# An antibody Fv against a Listeriaceae helix-turn-helix protein

The target is a helix-turn-helix domain-containing protein from Listeriaceae, or possibly one domain of it: MDNNLSKEKQLELLDQYFVSTIEALDLLQISKQSFYSLVNREKINRVKKGGAVLYFRDEILERAREQEFLRKKYRPFDY

The starting Fv has heavy (H:) and light (L:) chains, each numbered sequentially: VH: QVQLVQSGAEVKKPGASVKVSCKAFGYNFEGFLIHWVRQAPGQGLEWVGWIEPKYGVTNYAQKFQGRVTMTRDTSISTAYMELSRLRSDDTAVYYCARSRSSLNAYSIWGQGTMVTVSS VL: DIQMTQSPSSVSASVGDRVTIACRASESVSNSLNWYQQRPGKAPQLLIYAASTLRSGVPSRFSGSGSGTDFTLTINSLQPEDFATYYCQQNFRKPPTFGGGTKLEIK

All structures and binding outcomes here are computational predictions, and none has been measured.

## The heavy-chain loops

The first trial combines H:G31→E in CDR-H1 with H:N59→L in CDR-H2. The starting design has no reliable placement on the target, so neither residue has known partners. The pair is inferior by the score and is dropped. The variant is also poorly placed, leaving no contacts to explain why.

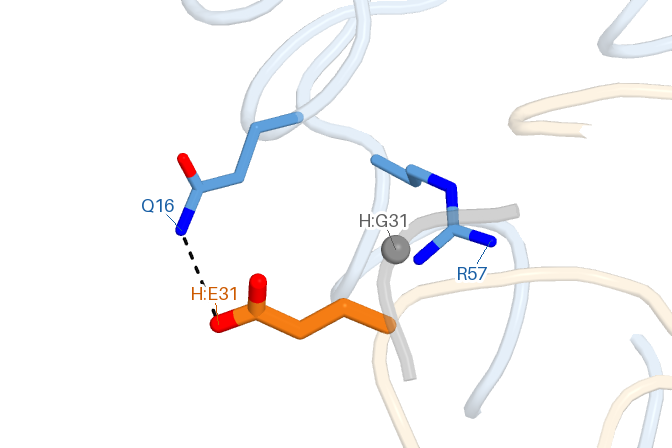
H:G31→E is shown near target Q16 and R57, with the old residue gray, the new one orange and the target blue. In every panel, a dashed line is a polar contact in that particular model; only those that persist from model to model count as bonds in the text.

Trial 2 makes H:R100→W in CDR-H3, where the arginine's partners are likewise unknown. The mutation is predicted to be advantageous, and this design becomes the parent, the best so far. A defined pose emerges, with the tryptophan against E8 (unprefixed residues are the target's). A broad packing surface may serve better here than a flexible positive charge.

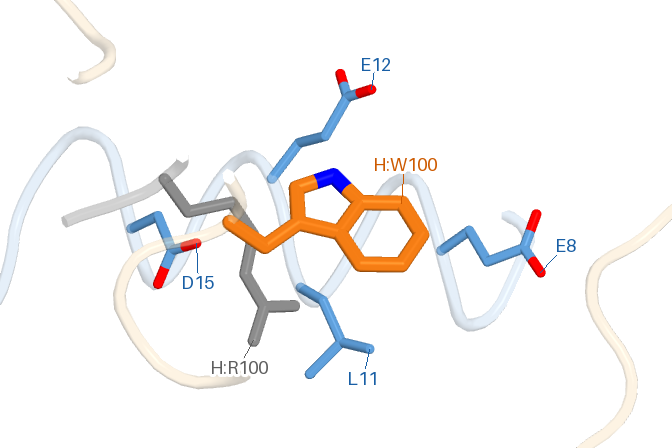
H:R100→W is shown with target E8, L11, E12 and D15.

Trial 3 tests H:S101→M. The serine hydrogen-bonds to D15 and E23, with a backbone bond to D15 as well. The change is predicted to be tolerated, without gain, and is not kept. Methionine preserves the backbone bond and meets L11, but the salt bridge from H:E52 to R57 disappears. Gains and losses may cancel.

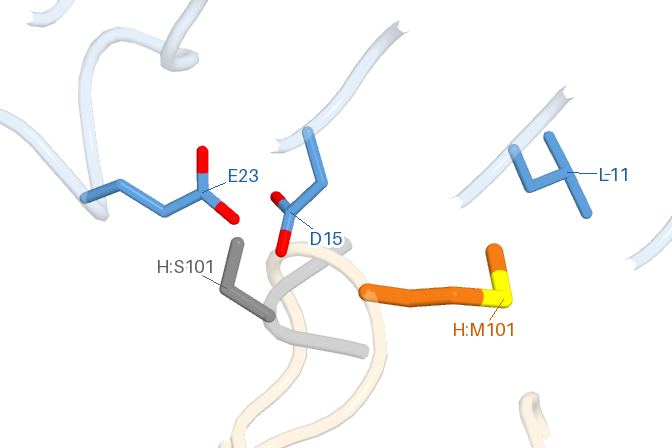
H:S101→M is shown with target L11, D15 and E23.

In trial 4, H:S107→N replaces a CDR-H3 serine that has no lasting contact with the target. The score is essentially unchanged, and the parent stays. Asparagine finds no steady partner either, which probably explains the indifference.

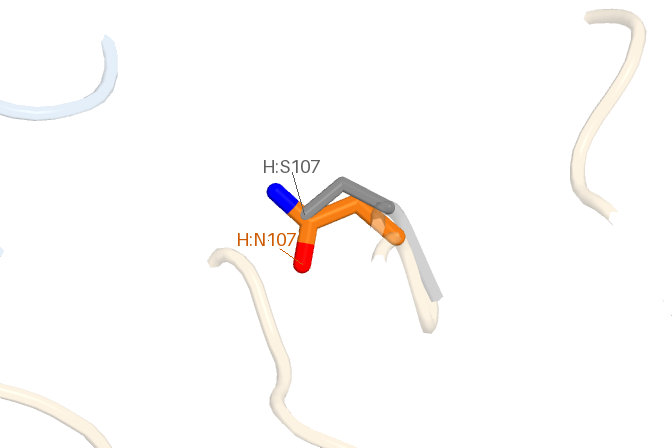
H:S107→N is shown with no target residue close enough to draw.

## CDR-H2, CDR-H3 and the acidic helices

Trial 5, H:K54→A, alters a CDR-H2 lysine that forms a salt bridge with D58. It is predicted to be severely damaging and is discarded. The model no longer settles on a pose, suggesting that this charge pair anchors the loop.

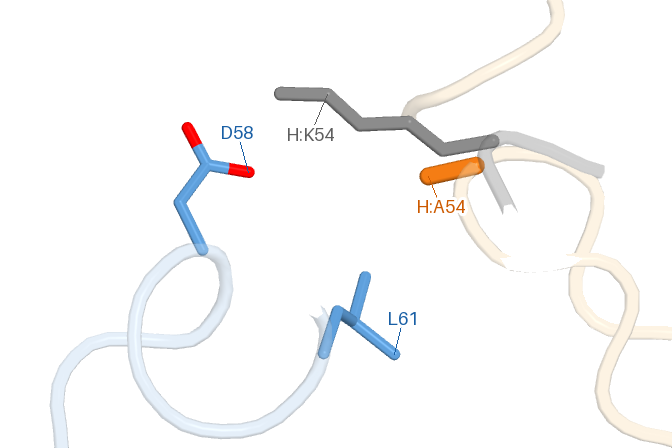
H:K54→A is laid onto the parent's pose beside target D58 and L61.

Trial 6 exchanges the ring resting on E8 through H:W100→H. The variant scores about level with the parent, which is retained. Histidine touches L11 and hydrogen-bonds to D15, while bonds to E23 and E62 are lost elsewhere. It seems to trade one set of contacts for a comparable one.

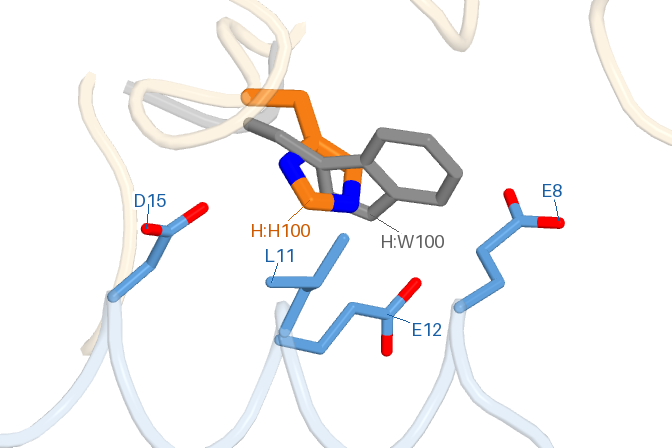
H:W100→H is shown among target E8, L11, E12 and D15.

Trial 7 pairs H:Y55→F with H:S101→M. The CDR-H2 tyrosine lies against L61 and R65 and hydrogen-bonds to E62, while the serine bonds to D15 and E23. Superior by the score, the double mutant becomes the parent. Phenylalanine spreads across D58, L61, E62 and R65, and methionine covers E23 and L27 while keeping the backbone bond to D15. Both give up hydroxyl groups for nonpolar surface, which may suit the leucines and the carbon stems of the charged residues. Methionine alone was neutral, so the gain could come from phenylalanine or from the combination.

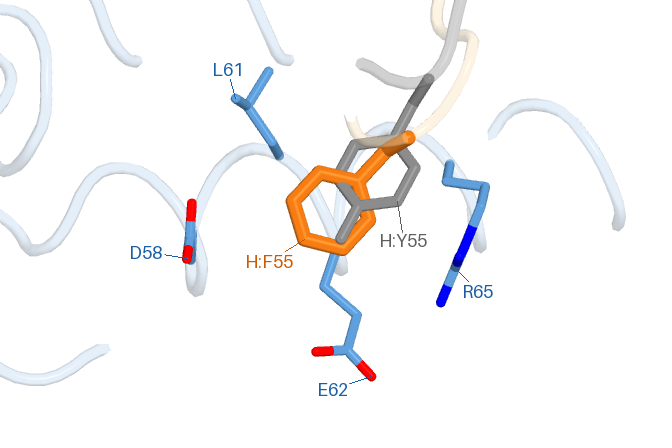
H:Y55→F is shown against target D58, L61, E62 and R65.

Trial 8 introduces H:E52→D and H:L103→F. The glutamate forms a salt bridge with R57 and touches L61, and the leucine contacts L11. The pair is predicted to be advantageous and is carried forward. Both new residues keep the same partners, so the contacts do not explain the gain. A shorter, less mobile acid or a broader surface on L11 might contribute.

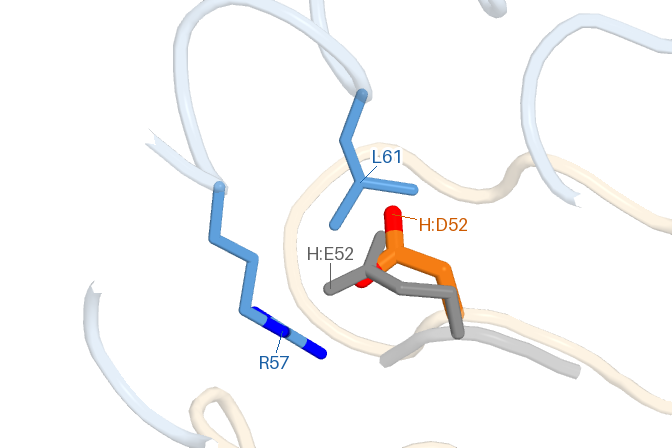
H:E52→D is shown beside target R57 and L61.

Trial 9 changes CDR-H3 with H:S99→F, H:W100→L and H:S107→N. Neither serine has a steady partner, and the tryptophan now lies on E8 and E12. The result is far superior by the score and becomes the parent. Leucine sits against E12 and D15, asparagine hydrogen-bonds to E8, and H:F99 makes no lasting target contact. Nearby, H:S102 gains contact with L11 and H:F103 with E8. Since the asparagine made no difference alone in an earlier parent, the loop may be settling differently as a whole, and no single mutation can be credited.

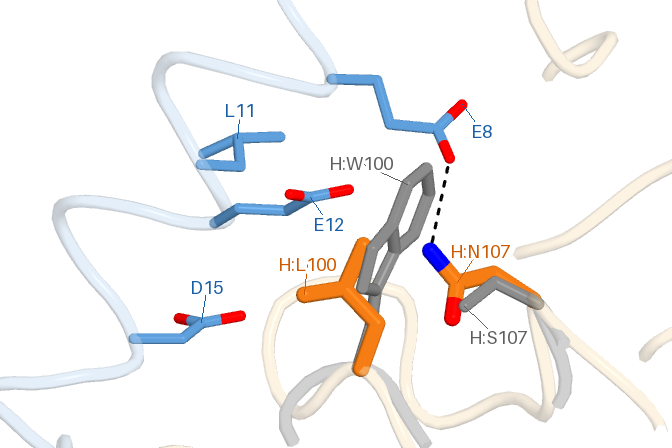
H:W100→L and H:S107→N are shown with target E8, L11, E12 and D15.

In trial 10, H:N107→D replaces the amide bonded to E8 with an acid. It is predicted to be tolerated but brings no advantage, so asparagine stays. Aspartate loses the bond, as expected between two acids, but a new backbone hydrogen bond between L:S56 and E8 may compensate.

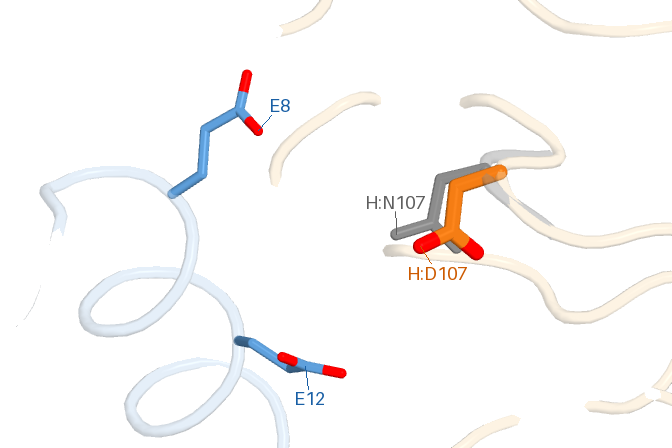
H:N107→D is shown near target E8 and E12.

## CDR-H1 and its neighbouring loops

Trial 11 combines H:F32→D, H:N59→Q and H:M101→F. In the parent, H:F32 rests on E12 and Q16, H:N59 grazes D26 and Q29, and H:M101 covers V19, E23 and L27. The set is predicted to be damaging and is dropped. H:F101 keeps the methionine's partners and H:Q59 bonds to Q29, but H:D32 brings a negative charge close to D15. E8 also loses its links to H:N107 and L:R55. Repulsion is a plausible cause, though it is not tested alone.

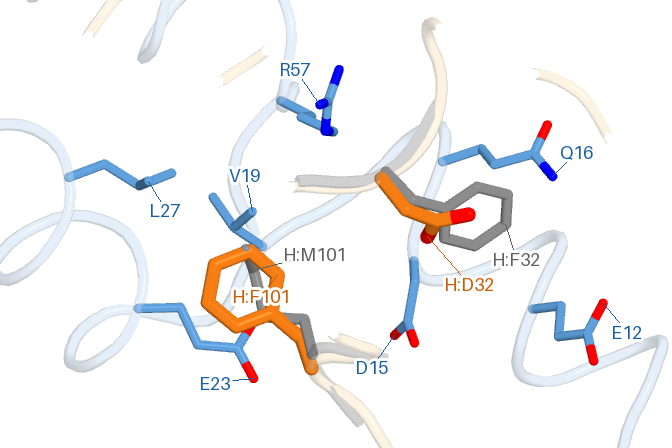
H:M101→F and H:F32→D are shown with target E12, D15, Q16, V19, E23, L27 and R57.

Trial 12 makes H:V57→Q in CDR-H2, where valine nestles against A64 and R65. The variant is inferior by the score, and valine remains. Glutamine keeps both partners and adds a hydrogen bond to E68, while H:L33 loses contact with L27. The new bond may not repay that loss and the cost of ordering a longer polar side chain.

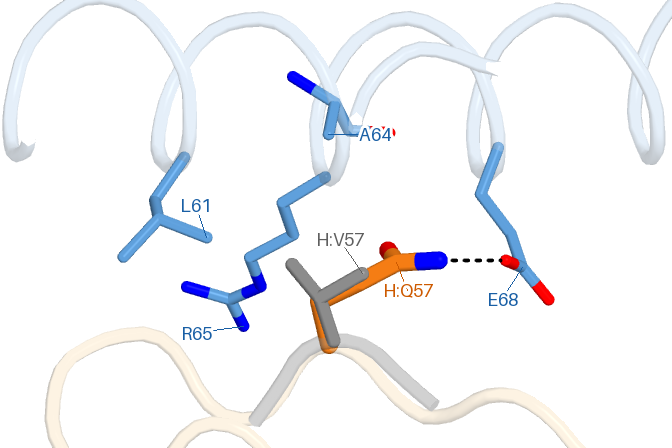
H:V57→Q is shown beside target L61, A64, R65 and E68.

Trial 13 joins H:F32→L to H:F55→Q, replacing the ring on E12 and Q16 and the ring spanning D58, L61, E62 and R65. This pair is predicted to be damaging and is set aside. Leucine contacts E12 and D15. Glutamine retains L61 and E62, with a backbone bond to R65, but no longer reaches D58. Reduced aromatic packing at either site could be responsible.

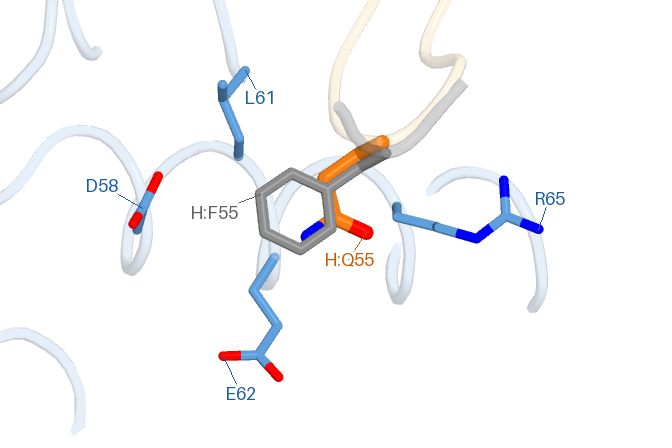
H:F55→Q is shown with target D58, L61, E62 and R65.

Trial 14 tests H:G31→F with H:F32→L. The glycine has a backbone hydrogen bond to R57, next to the ring on E12 and Q16. By the score the variant is inferior, so the parent stands. Both new side chains touch Q16, but the bonds from H:N28 to Q16 and from the H:E30 backbone to R57 vanish. Moving the bulk along the loop may disturb its polar contacts.

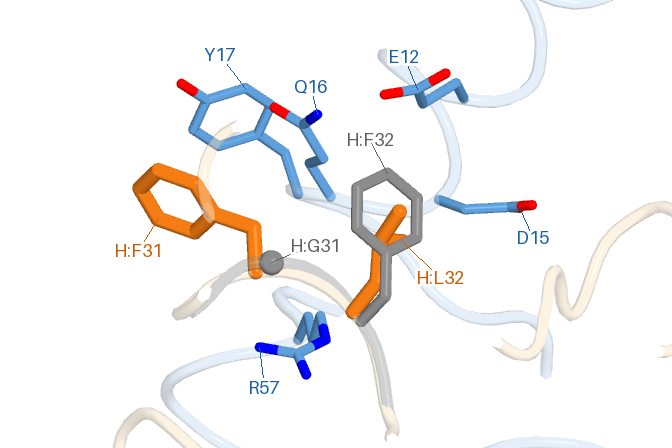
H:G31→F and H:F32→L are shown with target E12, D15, Q16, Y17 and R57.

Trial 15 brings together H:N28→H, H:L33→Y and H:N59→S. The original residues respectively bond to Q16, lean on L27, and brush D26 and Q29. The combination is far inferior by the score and is rejected. No dependable pose remains to show why, although tyrosine might crowd the space beside L27.

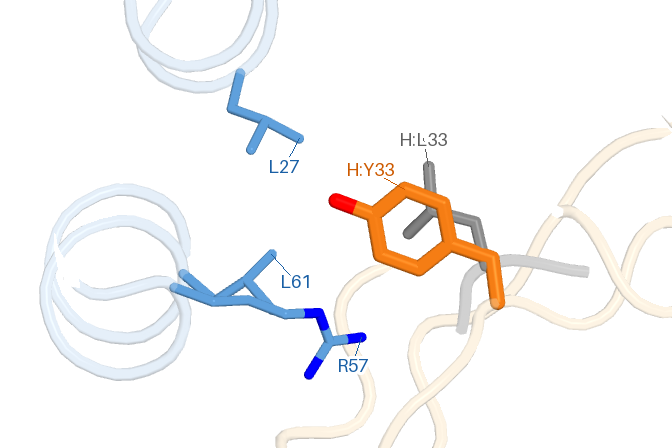
H:L33→Y is shown with target L27, R57 and L61.

Trial 16 applies H:F32→N, H:D52→E and, in CDR-L3, L:K94→E. These alter the ring on E12 and Q16, the acid paired with R57, and a lysine that skims Q29. The set is predicted to be strongly damaging and is not kept. Both glutamates retain their predecessors' contacts, but asparagine only grazes D15 and R57. The H:G31 bond to R57 is lost, along with some CDR-H3 packing on L11 and V19. Removing the ring may loosen both loops, though the other mutations could share the blame.

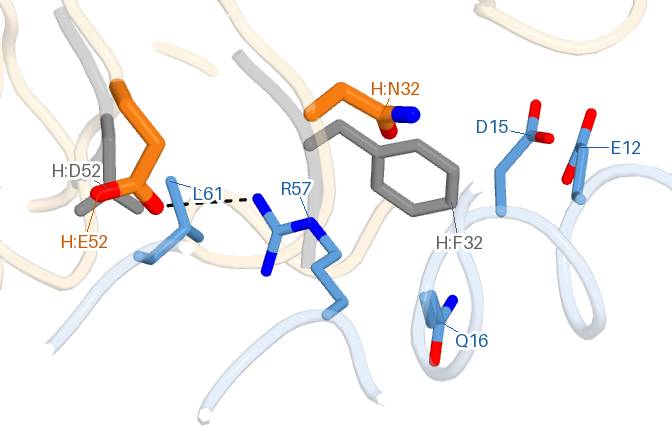
H:D52→E and H:F32→N are shown with target E12, D15, Q16, R57 and L61.

Trial 17 combines H:G31→F, H:F55→W and H:M101→G. The glycine bonds to R57, the phenylalanine lies along the helix from D58 to R65, and the methionine covers V19, E23 and L27. The variant is inferior by the score and is dropped. H:F31 reaches Q16 and Y17, and tryptophan adds a hydrogen bond to D58, but H:G101 keeps only the backbone bond to D15. H:N28 again loses Q16. These losses probably outweigh the added contacts.

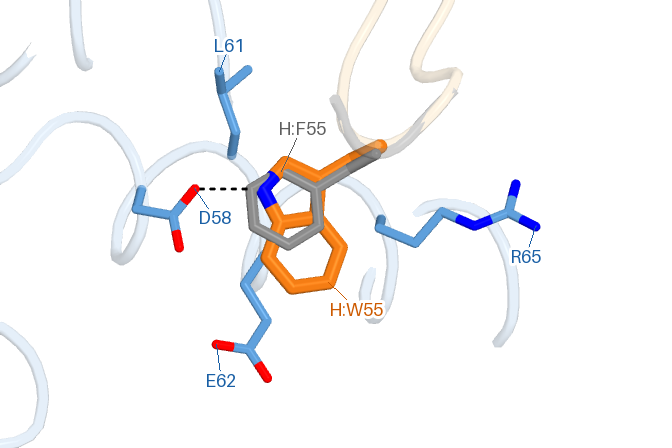
H:F55→W is shown against target D58, L61, E62 and R65.

## The interface as a whole

The best design comes from trial 9. It has a confidently modelled interface and is far superior to the start by the score, carrying H:E52→D, H:Y55→F, H:S99→F, H:R100→L, H:S101→M, H:L103→F and H:S107→N.

Its sequence is: VH: QVQLVQSGAEVKKPGASVKVSCKAFGYNFEGFLIHWVRQAPGQGLEWVGWIDPKFGVTNYAQKFQGRVTMTRDTSISTAYMELSRLRSDDTAVYYCARFLMSFNAYNIWGQGTMVTVSS VL: DIQMTQSPSSVSASVGDRVTIACRASESVSNSLNWYQQRPGKAPQLLIYAASTLRSGVPSRFSGSGSGTDFTLTINSLQPEDFATYYCQQNFRKPPTFGGGTKLEIK

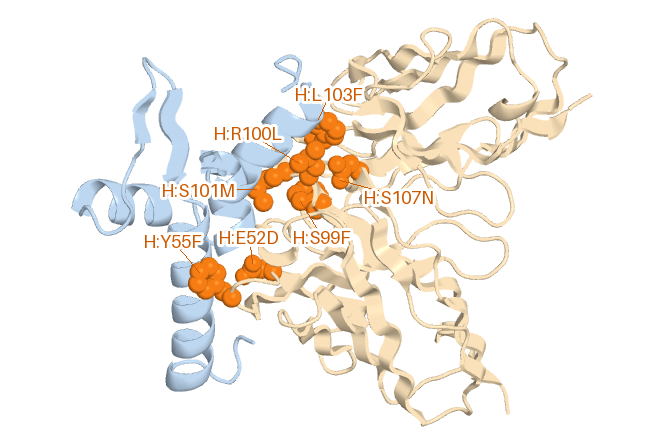
The final complex is shown with the target pale blue, the binder pale orange and the mutated side chains as orange spheres.

The predictions favor nonpolar packing held in place by a few charge pairs. Along the helix from R57 to R65, they favor an acidic H:D52 opposite R57, a basic H:K54 opposite D58, an aromatic H:F55 and a compact H:V57. The lysine has the strongest support from a single mutation.

In CDR-H3, the favored design sets hydrophobic H:L100 and H:F103 against the helix from E8 to D15, and H:M101 over V19, E23 and L27. Polar partners meet that helix's acids: H:R98 for E12, H:S102 for D15, and H:N107 and L:R55 for E8. In CDR-H1, the predictions favor keeping the amide of H:N28, the small H:G31, the ring of H:F32 and the aliphatic H:L33, although that evidence comes only from combined mutations.

They disfavor removing the lysine or putting glutamine in place of H:V57 and, less certainly, placing an acid at H:32, adding bulk at H:31 or H:33, or stripping nonpolar surface from H:32, H:55 or H:101.